An arginine flanked by glutamates stands on a helical face of the target, a DUF448 domain-containing protein from Bacillota. A minibinder lays its β-sheet against this face. All structures and outcomes here are computed: they come from prediction, not from an assay.

The target's sequence is: MKERKVPMRRCIGCMESKEKHCLIRIVNCDGSLKADPKGKANGRGTYVCADNIKCLEKAFKRKSFERNLNVAVSDENKAELLRQVKELSEMNER

The binder starts as: NREIVIEGSAEEAVRRVMEIIRRYEDSVPSAVELVLRRDRVFLVAVSKGKILEITVRFKSKEEAREFARRIRRELEEFMREKRRQ

This is the structural model for those sequences.
């Protein structure tokens, strides 16, 4: 195959490579983590599985965002990010 | 991280969810968020870095909305009152 095809990214929770559309991009936006479902936000980002919120929870438990994005993650940011990801997965199920 | 599923009426669910939250990590949550979708509410409470997830399912969208309205009020009062102590 001479052309690049489907972009693949690794989920930082389960560490599996998946098609980018199966993942939600998480970005460090001026010291705060935010979901970036369209992939358009500026900044360095990571990815988590869109269909399994436990991947995001694993990333929190293992401090994966802190290491990879050089960010401190507050309890408020954890709750807000979990809400954002859950909302996105519920939208896709409709 | 804990996931607890509750099925019941809005009134019963408020009572049970508040009991669970008051006992979680023997402390007041530092952050709470919720998602209302159809007949379900997903609630997240974070306390000292620990995540508590609660999913409540209702017979109707109206009961889920009633629960969400009541639980937000209860949580705001609980967190405000405890911060004064």
């Amino acid at each position: 195959m001479k052309e690049r095809k489907v972009p693949m990214r690794r989920c930082i929770g389960c560490m599996e490579s998946k098609e980018k559309h199966c993942l939600i991009r998480i970005v460090n936006c001026d010291g705060s983590l935010k979901a970036d479902p369209k992939g358009k936000a500026n900044g360095r980002g990571t990815y988590v599985c869109a269909d399994n919120i436990k991947c995001l929870e694993k990333a929190f438990k293992r401090k994966s965002f802190e290491r990879n994005l050089n960010v401190a993650v507050s309890d408020e940011n954890k709750a807000e990010l979990l809400r954002q990801v859950k909302e996105l997965s519920e939208m896709n199920e409709r | 991280n804990r996931e607890i599923v509750i099925e019941g009426s809005a009134e019963e669910a408020v009572r049970r969810v508040m009991e669970i939250i008051r006992r979680y990590e023997d402390s007041v949550p530092s952050a709470v968020e919720l998602v209302l979708r159809r007949d379900r509410v997903f609630l997240v409470a974070v306390s000292k870095g620990k995540i508590l997830e609660i999913t409540v399912r209702f017979k109707s969208k109206e009961e889920a909305r009633e629960f969400a309205r009541r639980i937000r009020r209860e949580l705001e009062e609980f967190m405000r009152e405890k911060r004064r102590q």

That arginine is the target's Arg83. Its helix also presents Asp75, Ala79, Leu82, Lys86 and Glu90, mainly to the binder's second and third strands. Every change below is made in the binder, and each mutant is built on the running best and compared with it.

Is the E33S/E53I mutant worth pursuing for binding? Yes, it is predicted to bind better, and it becomes the running best. On strand 2, Glu33 forms a salt bridge with target Arg83; the smaller serine gives this up but hydrogen-bonds to the backbone of target Ala79. On strand 4, Glu53 lies near the like-charged target Glu57, whereas isoleucine rests against that residue and the target's own Ile53. Relief of repulsion plausibly helps, though either change could contribute.

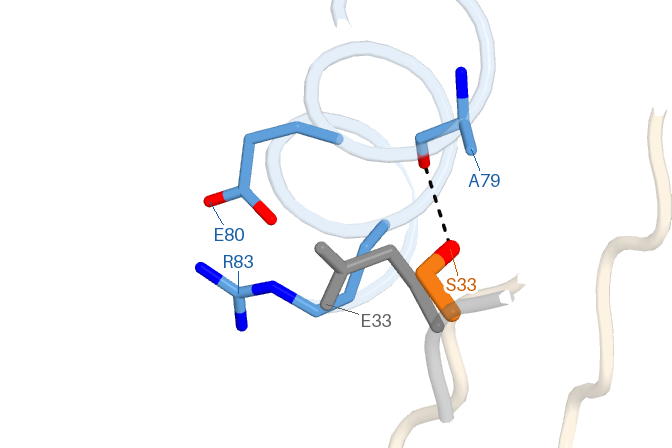
E33S beside target Ala79, Glu80 and Arg83, with the old side chain gray, the new one orange and target residues blue. The close-ups each come from a single predicted structure, whose polar contacts are dashed; the text goes by what most predictions agree on, which may be fewer bonds.

Does V32A/I53E favour binding or disfavour it? The prediction is that it disfavours it. Binder residue 32 only grazes target Ala79, as valine or alanine. Glutamate at 53 trades nonpolar contact for renewed proximity to target Glu57, and binder Phe42 loses touch with target Ile53. The returning negative charge is the likelier culprit, although it is not tested alone.

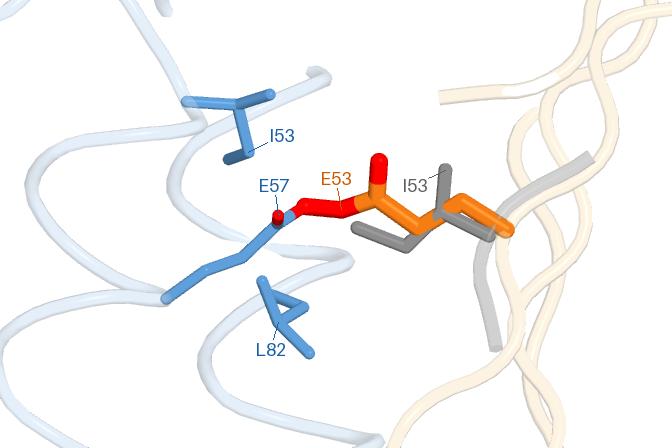
I53E with target Ile53, Glu57 and Leu82.

Is the V46I/L75I mutant a stronger binder than the running best? Yes, it is computed to be stronger, and both changes are kept. Ile46 on strand 3 meets target Asp75, Lys78 and Ala79 just as valine does, perhaps filling the space more fully. Binder residue 75, in helix 2, has no lasting target contact in either form. Meanwhile, the hydrogen bond from binder Ser33 moves from target Ala79 to Arg83. Neither change can be credited separately.

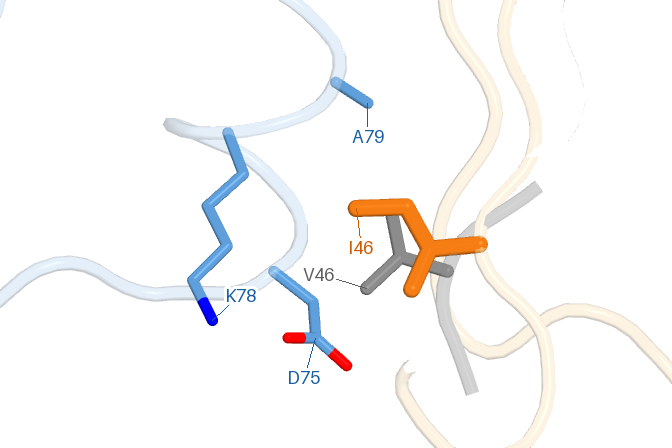
V46I with target Asp75, Lys78 and Ala79.

What is the outcome of V35E for complex formation? It is predicted to be favoured, so Glu35 joins the running best. Valine at this strand 2 position touches target Arg83; the longer glutamate also reaches target Glu87. Binder Phe42 gains contact with target Lys86, and binder Arg57 forms a salt bridge with target Glu90. This change alone earns the credit, possibly through its reach and its negative charge near the arginine.

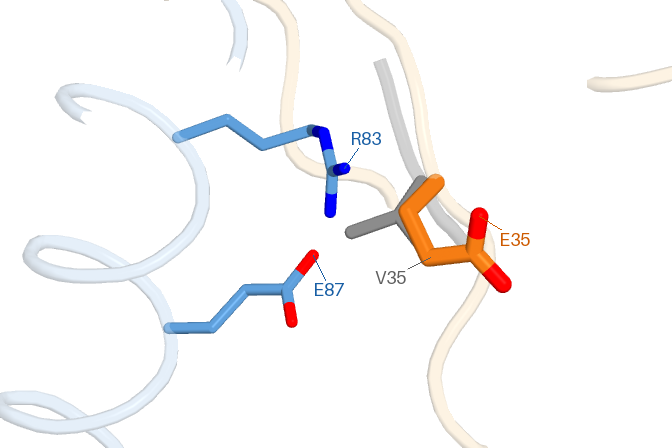
V35E with target Arg83 and Glu87.

Is E35D/R40E worth pursuing for binding? No, predicted binding is far worse, and the binder cannot be placed reliably. Aspartate shortens the side chain that spans target Arg83 and Glu87. On strand 3, glutamate replaces an arginine paired with target Glu90, which would be expected to turn attraction into repulsion.

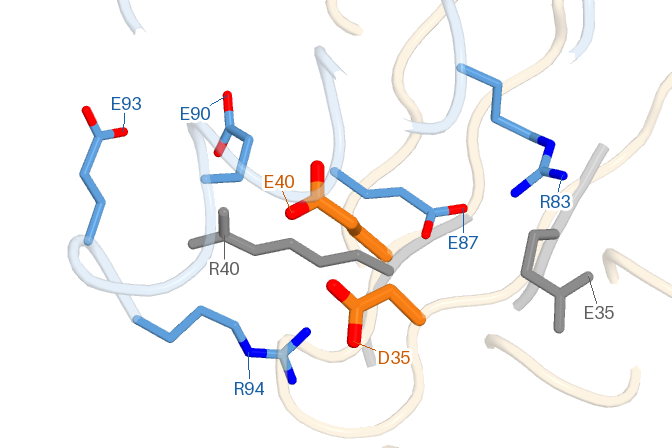
E35D/R40E laid onto the earlier pose, with target Arg83, Glu87, Glu90, Glu93 and Arg94.

Does A31M/F42H favour binding or disfavour it? It strongly disfavours it in the prediction, which yields no dependable complex. Ala31 on strand 2 sits against target Asp75 and Glu76, where methionine may lack room. Phe42 on strand 3 covers target Lys86, Glu87 and Glu90, and a smaller, more polar histidine may cover them poorly.

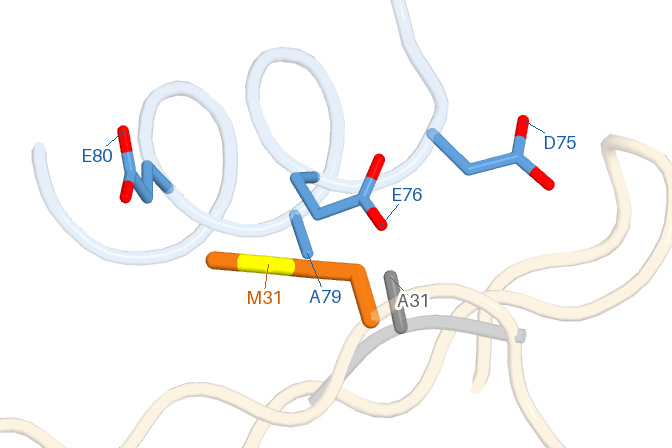
A31M laid onto the earlier pose, with target Asp75, Glu76, Ala79 and Glu80.

Is R38M/V44A a stronger binder than the running best? No, it is modelled as far weaker. Binder loop residue 38 makes no persistent target contact either way. Ala44 on strand 3 retains valine's partners, target Ala79, Leu82 and Arg83, but with less nonpolar bulk. Binder Glu35 loses target Glu87, and binder Ile46 loses target Lys78. An underfilled centre is plausible, but the loop change may also matter.

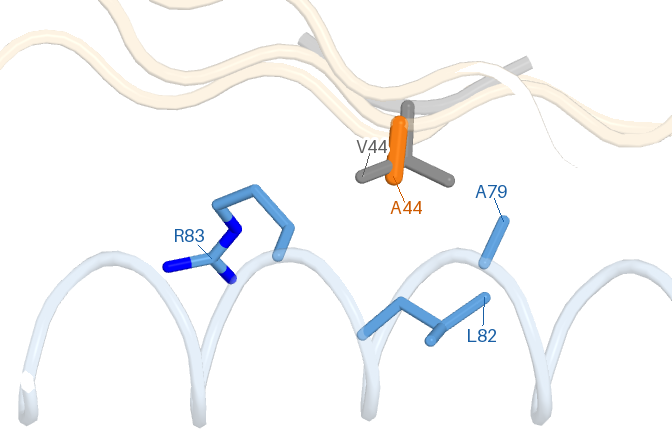
V44A with target Ala79, Leu82 and Arg83.

How does S33V/R37H affect complex formation? It is predicted to be heavily disfavoured. Valine keeps serine's neighbours, target Ala79, Glu80 and Arg83, but has no hydroxyl to hydrogen-bond with the arginine. Binder residue 37 stays peripheral, brushing target Glu90 instead of Glu87. The salt bridge from binder Arg57 to target Glu90 also disappears, so lost polar contacts may explain the decline.

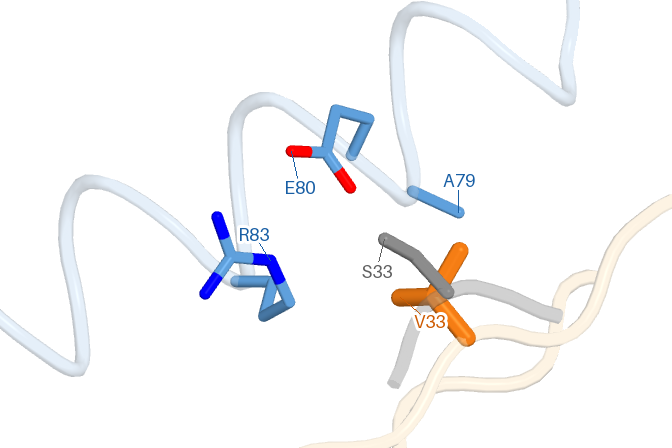
S33V with target Ala79, Glu80 and Arg83.

Is R38Y worth pursuing for binding? No, it is expected to bind far worse, and its placement becomes uncertain. Arg38 lies in a binder loop without a stable target partner, so contacts do not explain this result. An effect on the loop's shape or the binder's charge is conceivable.

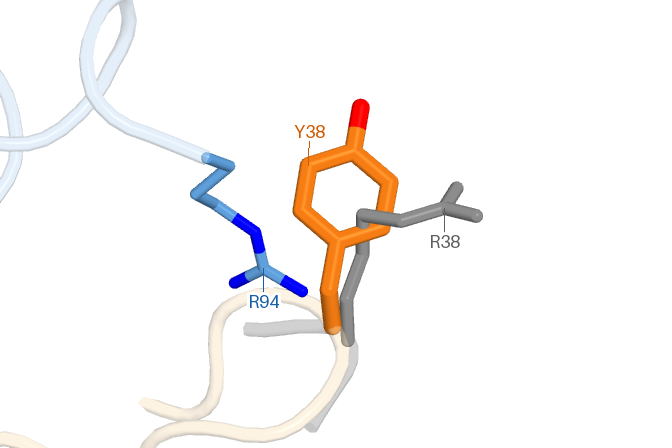
R38Y laid onto the earlier pose, with target Arg94.

Does A31D/I53M favour binding or disfavour it? Predicted binding falls sharply, with no trustworthy arrangement of the chains. Aspartate would bring negative charge beside target Asp75 and Glu76. Methionine remains nonpolar, but replaces a branched, strand-friendly isoleucine that touches target Ile53 and Lys86. Repulsion at position 31 is an appealing explanation, though unproven.

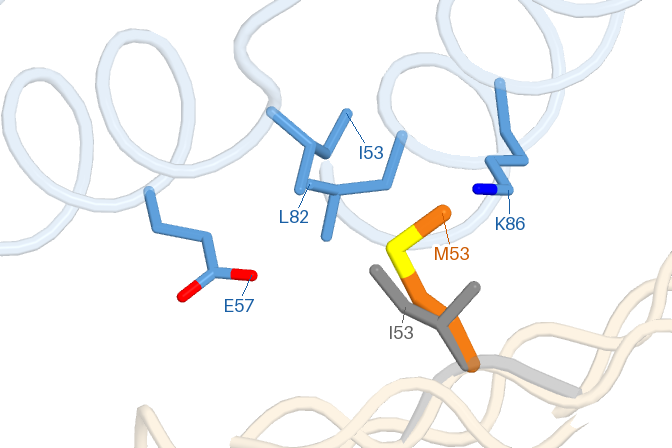
I53M laid onto the earlier pose, with target Ile53, Glu57, Leu82 and Lys86.

Is E3D/A31K a stronger binder than the running best? No, it is computed to be much weaker, without a convincing binding mode. Glu3 on strand 1 forms a salt bridge with target Lys86 that the shorter aspartate may not sustain. Lysine at 31 would complement the charge of target Asp75 and Glu76, but may be too long for alanine's place.

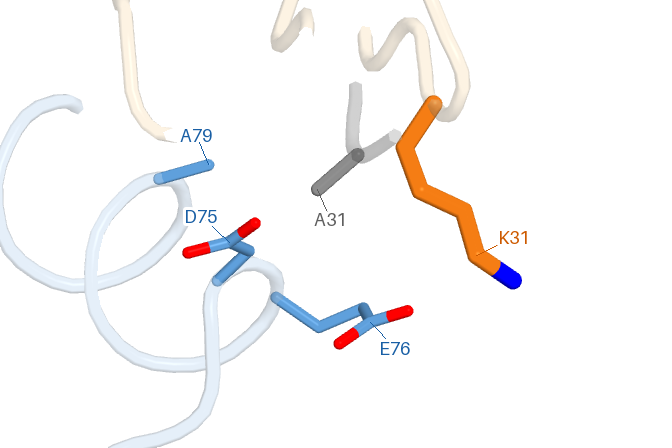
A31K with target Asp75, Glu76 and Ala79.

What does V44I/R57H do to complex formation? The prediction disfavours it strongly and leaves the binder's position unresolved. Isoleucine could crowd the spot where Val44 meets target Ala79, Leu82 and Arg83. Histidine, shorter and mostly neutral, is unlikely to preserve the strand 4 salt bridge from Arg57 to target Glu90. Either could be responsible.

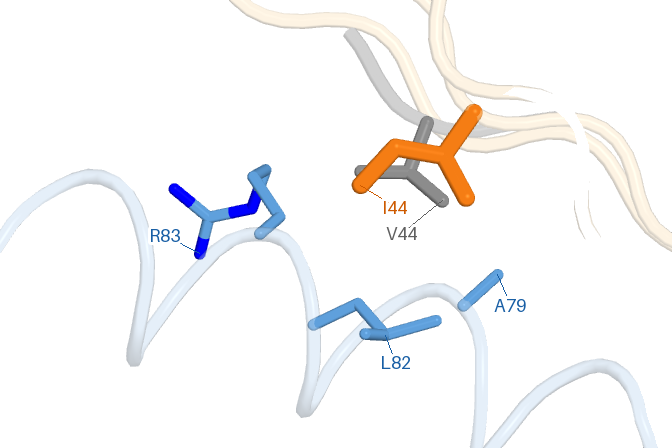
V44I with target Ala79, Leu82 and Arg83.

Is A31R/D39W worth pursuing for binding? No, modelled binding is much worse, and no reliable complex emerges. Asp39 has no regular target contact, though tryptophan might disturb its loop. Arginine puts another large side chain against target Asp75 and Glu76. Every replacement tried for Ala31 is larger and fares badly whatever its charge, suggesting limited room, but each comes with a second change.

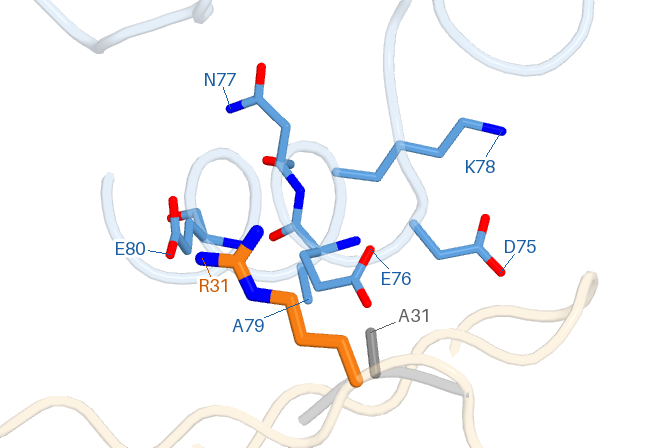
A31R laid onto the earlier pose, with target Asp75, Glu76, Asn77, Lys78, Ala79 and Glu80.

Does F42L/R57N favour binding or disfavour it? It is predicted to disfavour it. Leu42 keeps target Lys86 and Glu87 but exchanges Glu90 for Arg83, while Asn57 loses arginine's salt bridge. Binder Glu35 gains a salt bridge with target Arg83, and binder Ser33 a hydrogen bond with target Glu80. These apparently fail to offset the retreat from target Glu90.

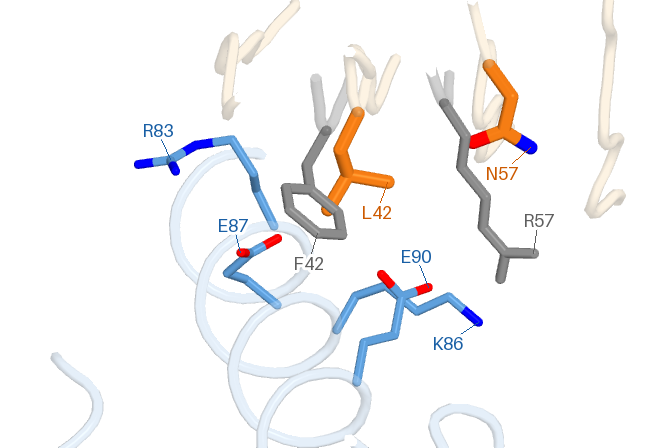
F42L/R57N with target Arg83, Lys86, Glu87 and Glu90.

Is S33E/F42W a stronger binder than the running best? No, its predicted binding is far weaker. Glu33 loses serine's hydrogen bond to target Arg83 and sits near the like-charged target Glu80. Trp42 shifts from target Glu87 and Glu90 toward Leu82 and Arg83. Binder Arg37 gains a salt bridge with target Glu90, but binder Glu3 and Arg40 lose theirs. Repulsion and the bulkier ring may both unsettle the fit.

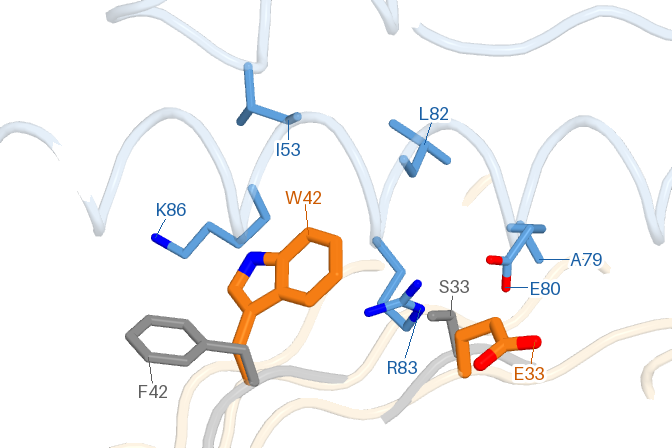
S33E/F42W with the old binder laid onto the new pose, showing target Ile53, Ala79, Glu80, Leu82, Arg83 and Lys86.

How does complex formation respond to R38K/F42N? It is computed to be disfavoured. Lys38, like arginine, has no settled target partner. Asn42 touches target Lys86 and hydrogen-bonds to target Glu90, but loses target Glu87. Binder Ile46 and Ile53 also shed contacts, and the Arg57 salt bridge goes. A hydrogen bond seems a poor substitute for the phenyl ring's surface, although the loop change clouds the comparison.

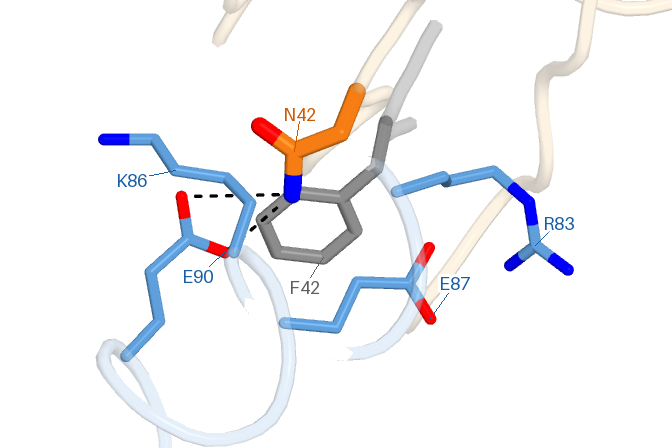
F42N with target Arg83, Lys86, Glu87 and Glu90.

Is S33A/E35K worth pursuing for binding? No, it is predicted to bind far worse, with no credible docking position. Alanine removes the hydroxyl that bonds to target Arg83, and lysine puts a positive charge where Glu35 lies against that same arginine. Both plausibly undermine the hold on this residue.

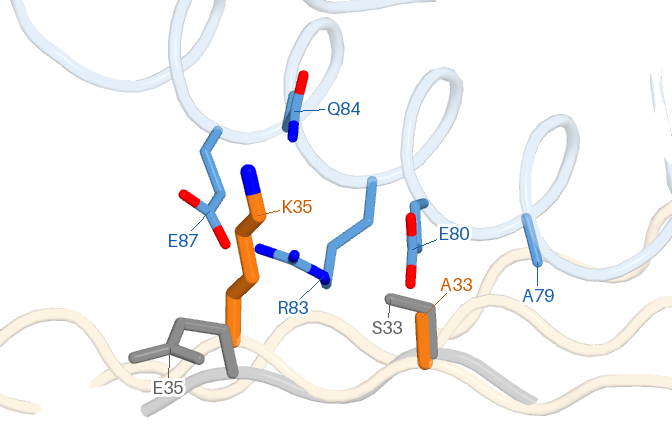
S33A/E35K laid onto the earlier pose, with target Ala79, Glu80, Arg83, Gln84 and Glu87.

Does S33L/I51K favour binding or disfavour it? It greatly disfavours predicted binding, leaving the complex ill-defined. Leucine adds bulk beside target Ala79 and cannot make serine's hydrogen bond. Ile51 on strand 4 touches target Glu57 and Leu82; lysine might suit the glutamate, but would bring charge to the nonpolar leucine.

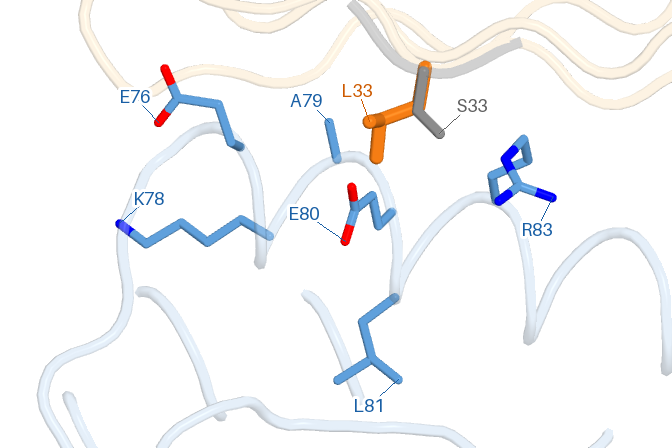
S33L laid onto the earlier pose, with target Glu76, Lys78, Ala79, Glu80, Leu81 and Arg83.

Is E3V/R38Y a stronger binder than the running best? No, it is modelled as weaker. Val3 loses glutamate's salt bridge to target Lys86, Tyr38 finds no lasting partner, and binder Phe42 picks up target Arg83. The missing bridge could cost something, yet the decline is smaller than with R38Y alone, which the contacts do not explain.

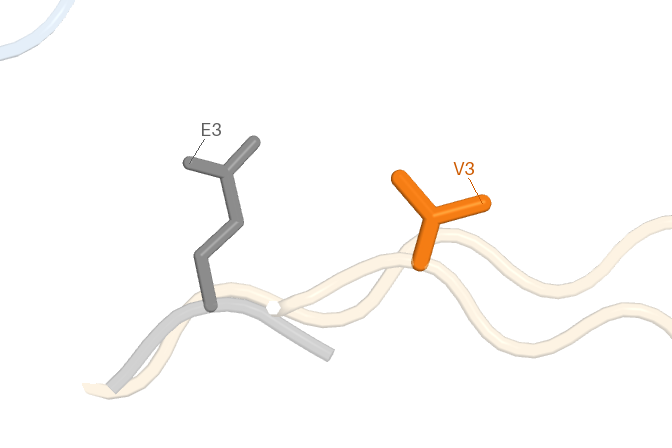
E3V with the old binder laid onto the new pose and no target residue close enough to be drawn.

The best design overall carries E33S/V35E/V46I/E53I/L75I. It is predicted to bind far better than the starting design, through a confidently modelled interface.

Its sequence is: NREIVIEGSAEEAVRRVMEIIRRYEDSVPSAVSLELRRDRVFLVAISKGKILIITVRFKSKEEAREFARRIRREIEEFMREKRRQ

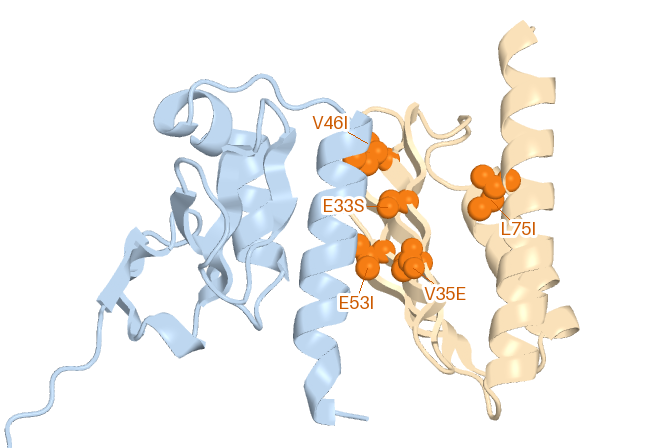
The final complex, with the target pale blue, the binder pale orange and side chains that differ from the start as orange spheres.

For this target, the predictions favour a sheet with a nonpolar centre and charge-matched edges. Binder Val44, Ile46, Ile51 and Ile53 supply branched side chains for the surface around target Ala79, Leu82 and Ile53, while Phe42 covers target Lys86, Glu87 and Glu90. Along strand 2, the favoured arrangement has Ser30 bonding to target Asp75, a small Ala31 beside it, and Ser33 and Glu35 meeting target Arg83. At the edge, binder Glu3 pairs with target Lys86, and binder Arg40 and Arg57 with target Glu90.

The predictions argue against acidic side chains at binder positions 31, 33, 40 and 53, bulk at 31 or 33, a positive charge at 35 or 51, resizing Val44, and replacing Phe42 or Arg38. Only V35E and R38Y are tested alone, so the other preferences are inferences from paired changes and modelled contacts.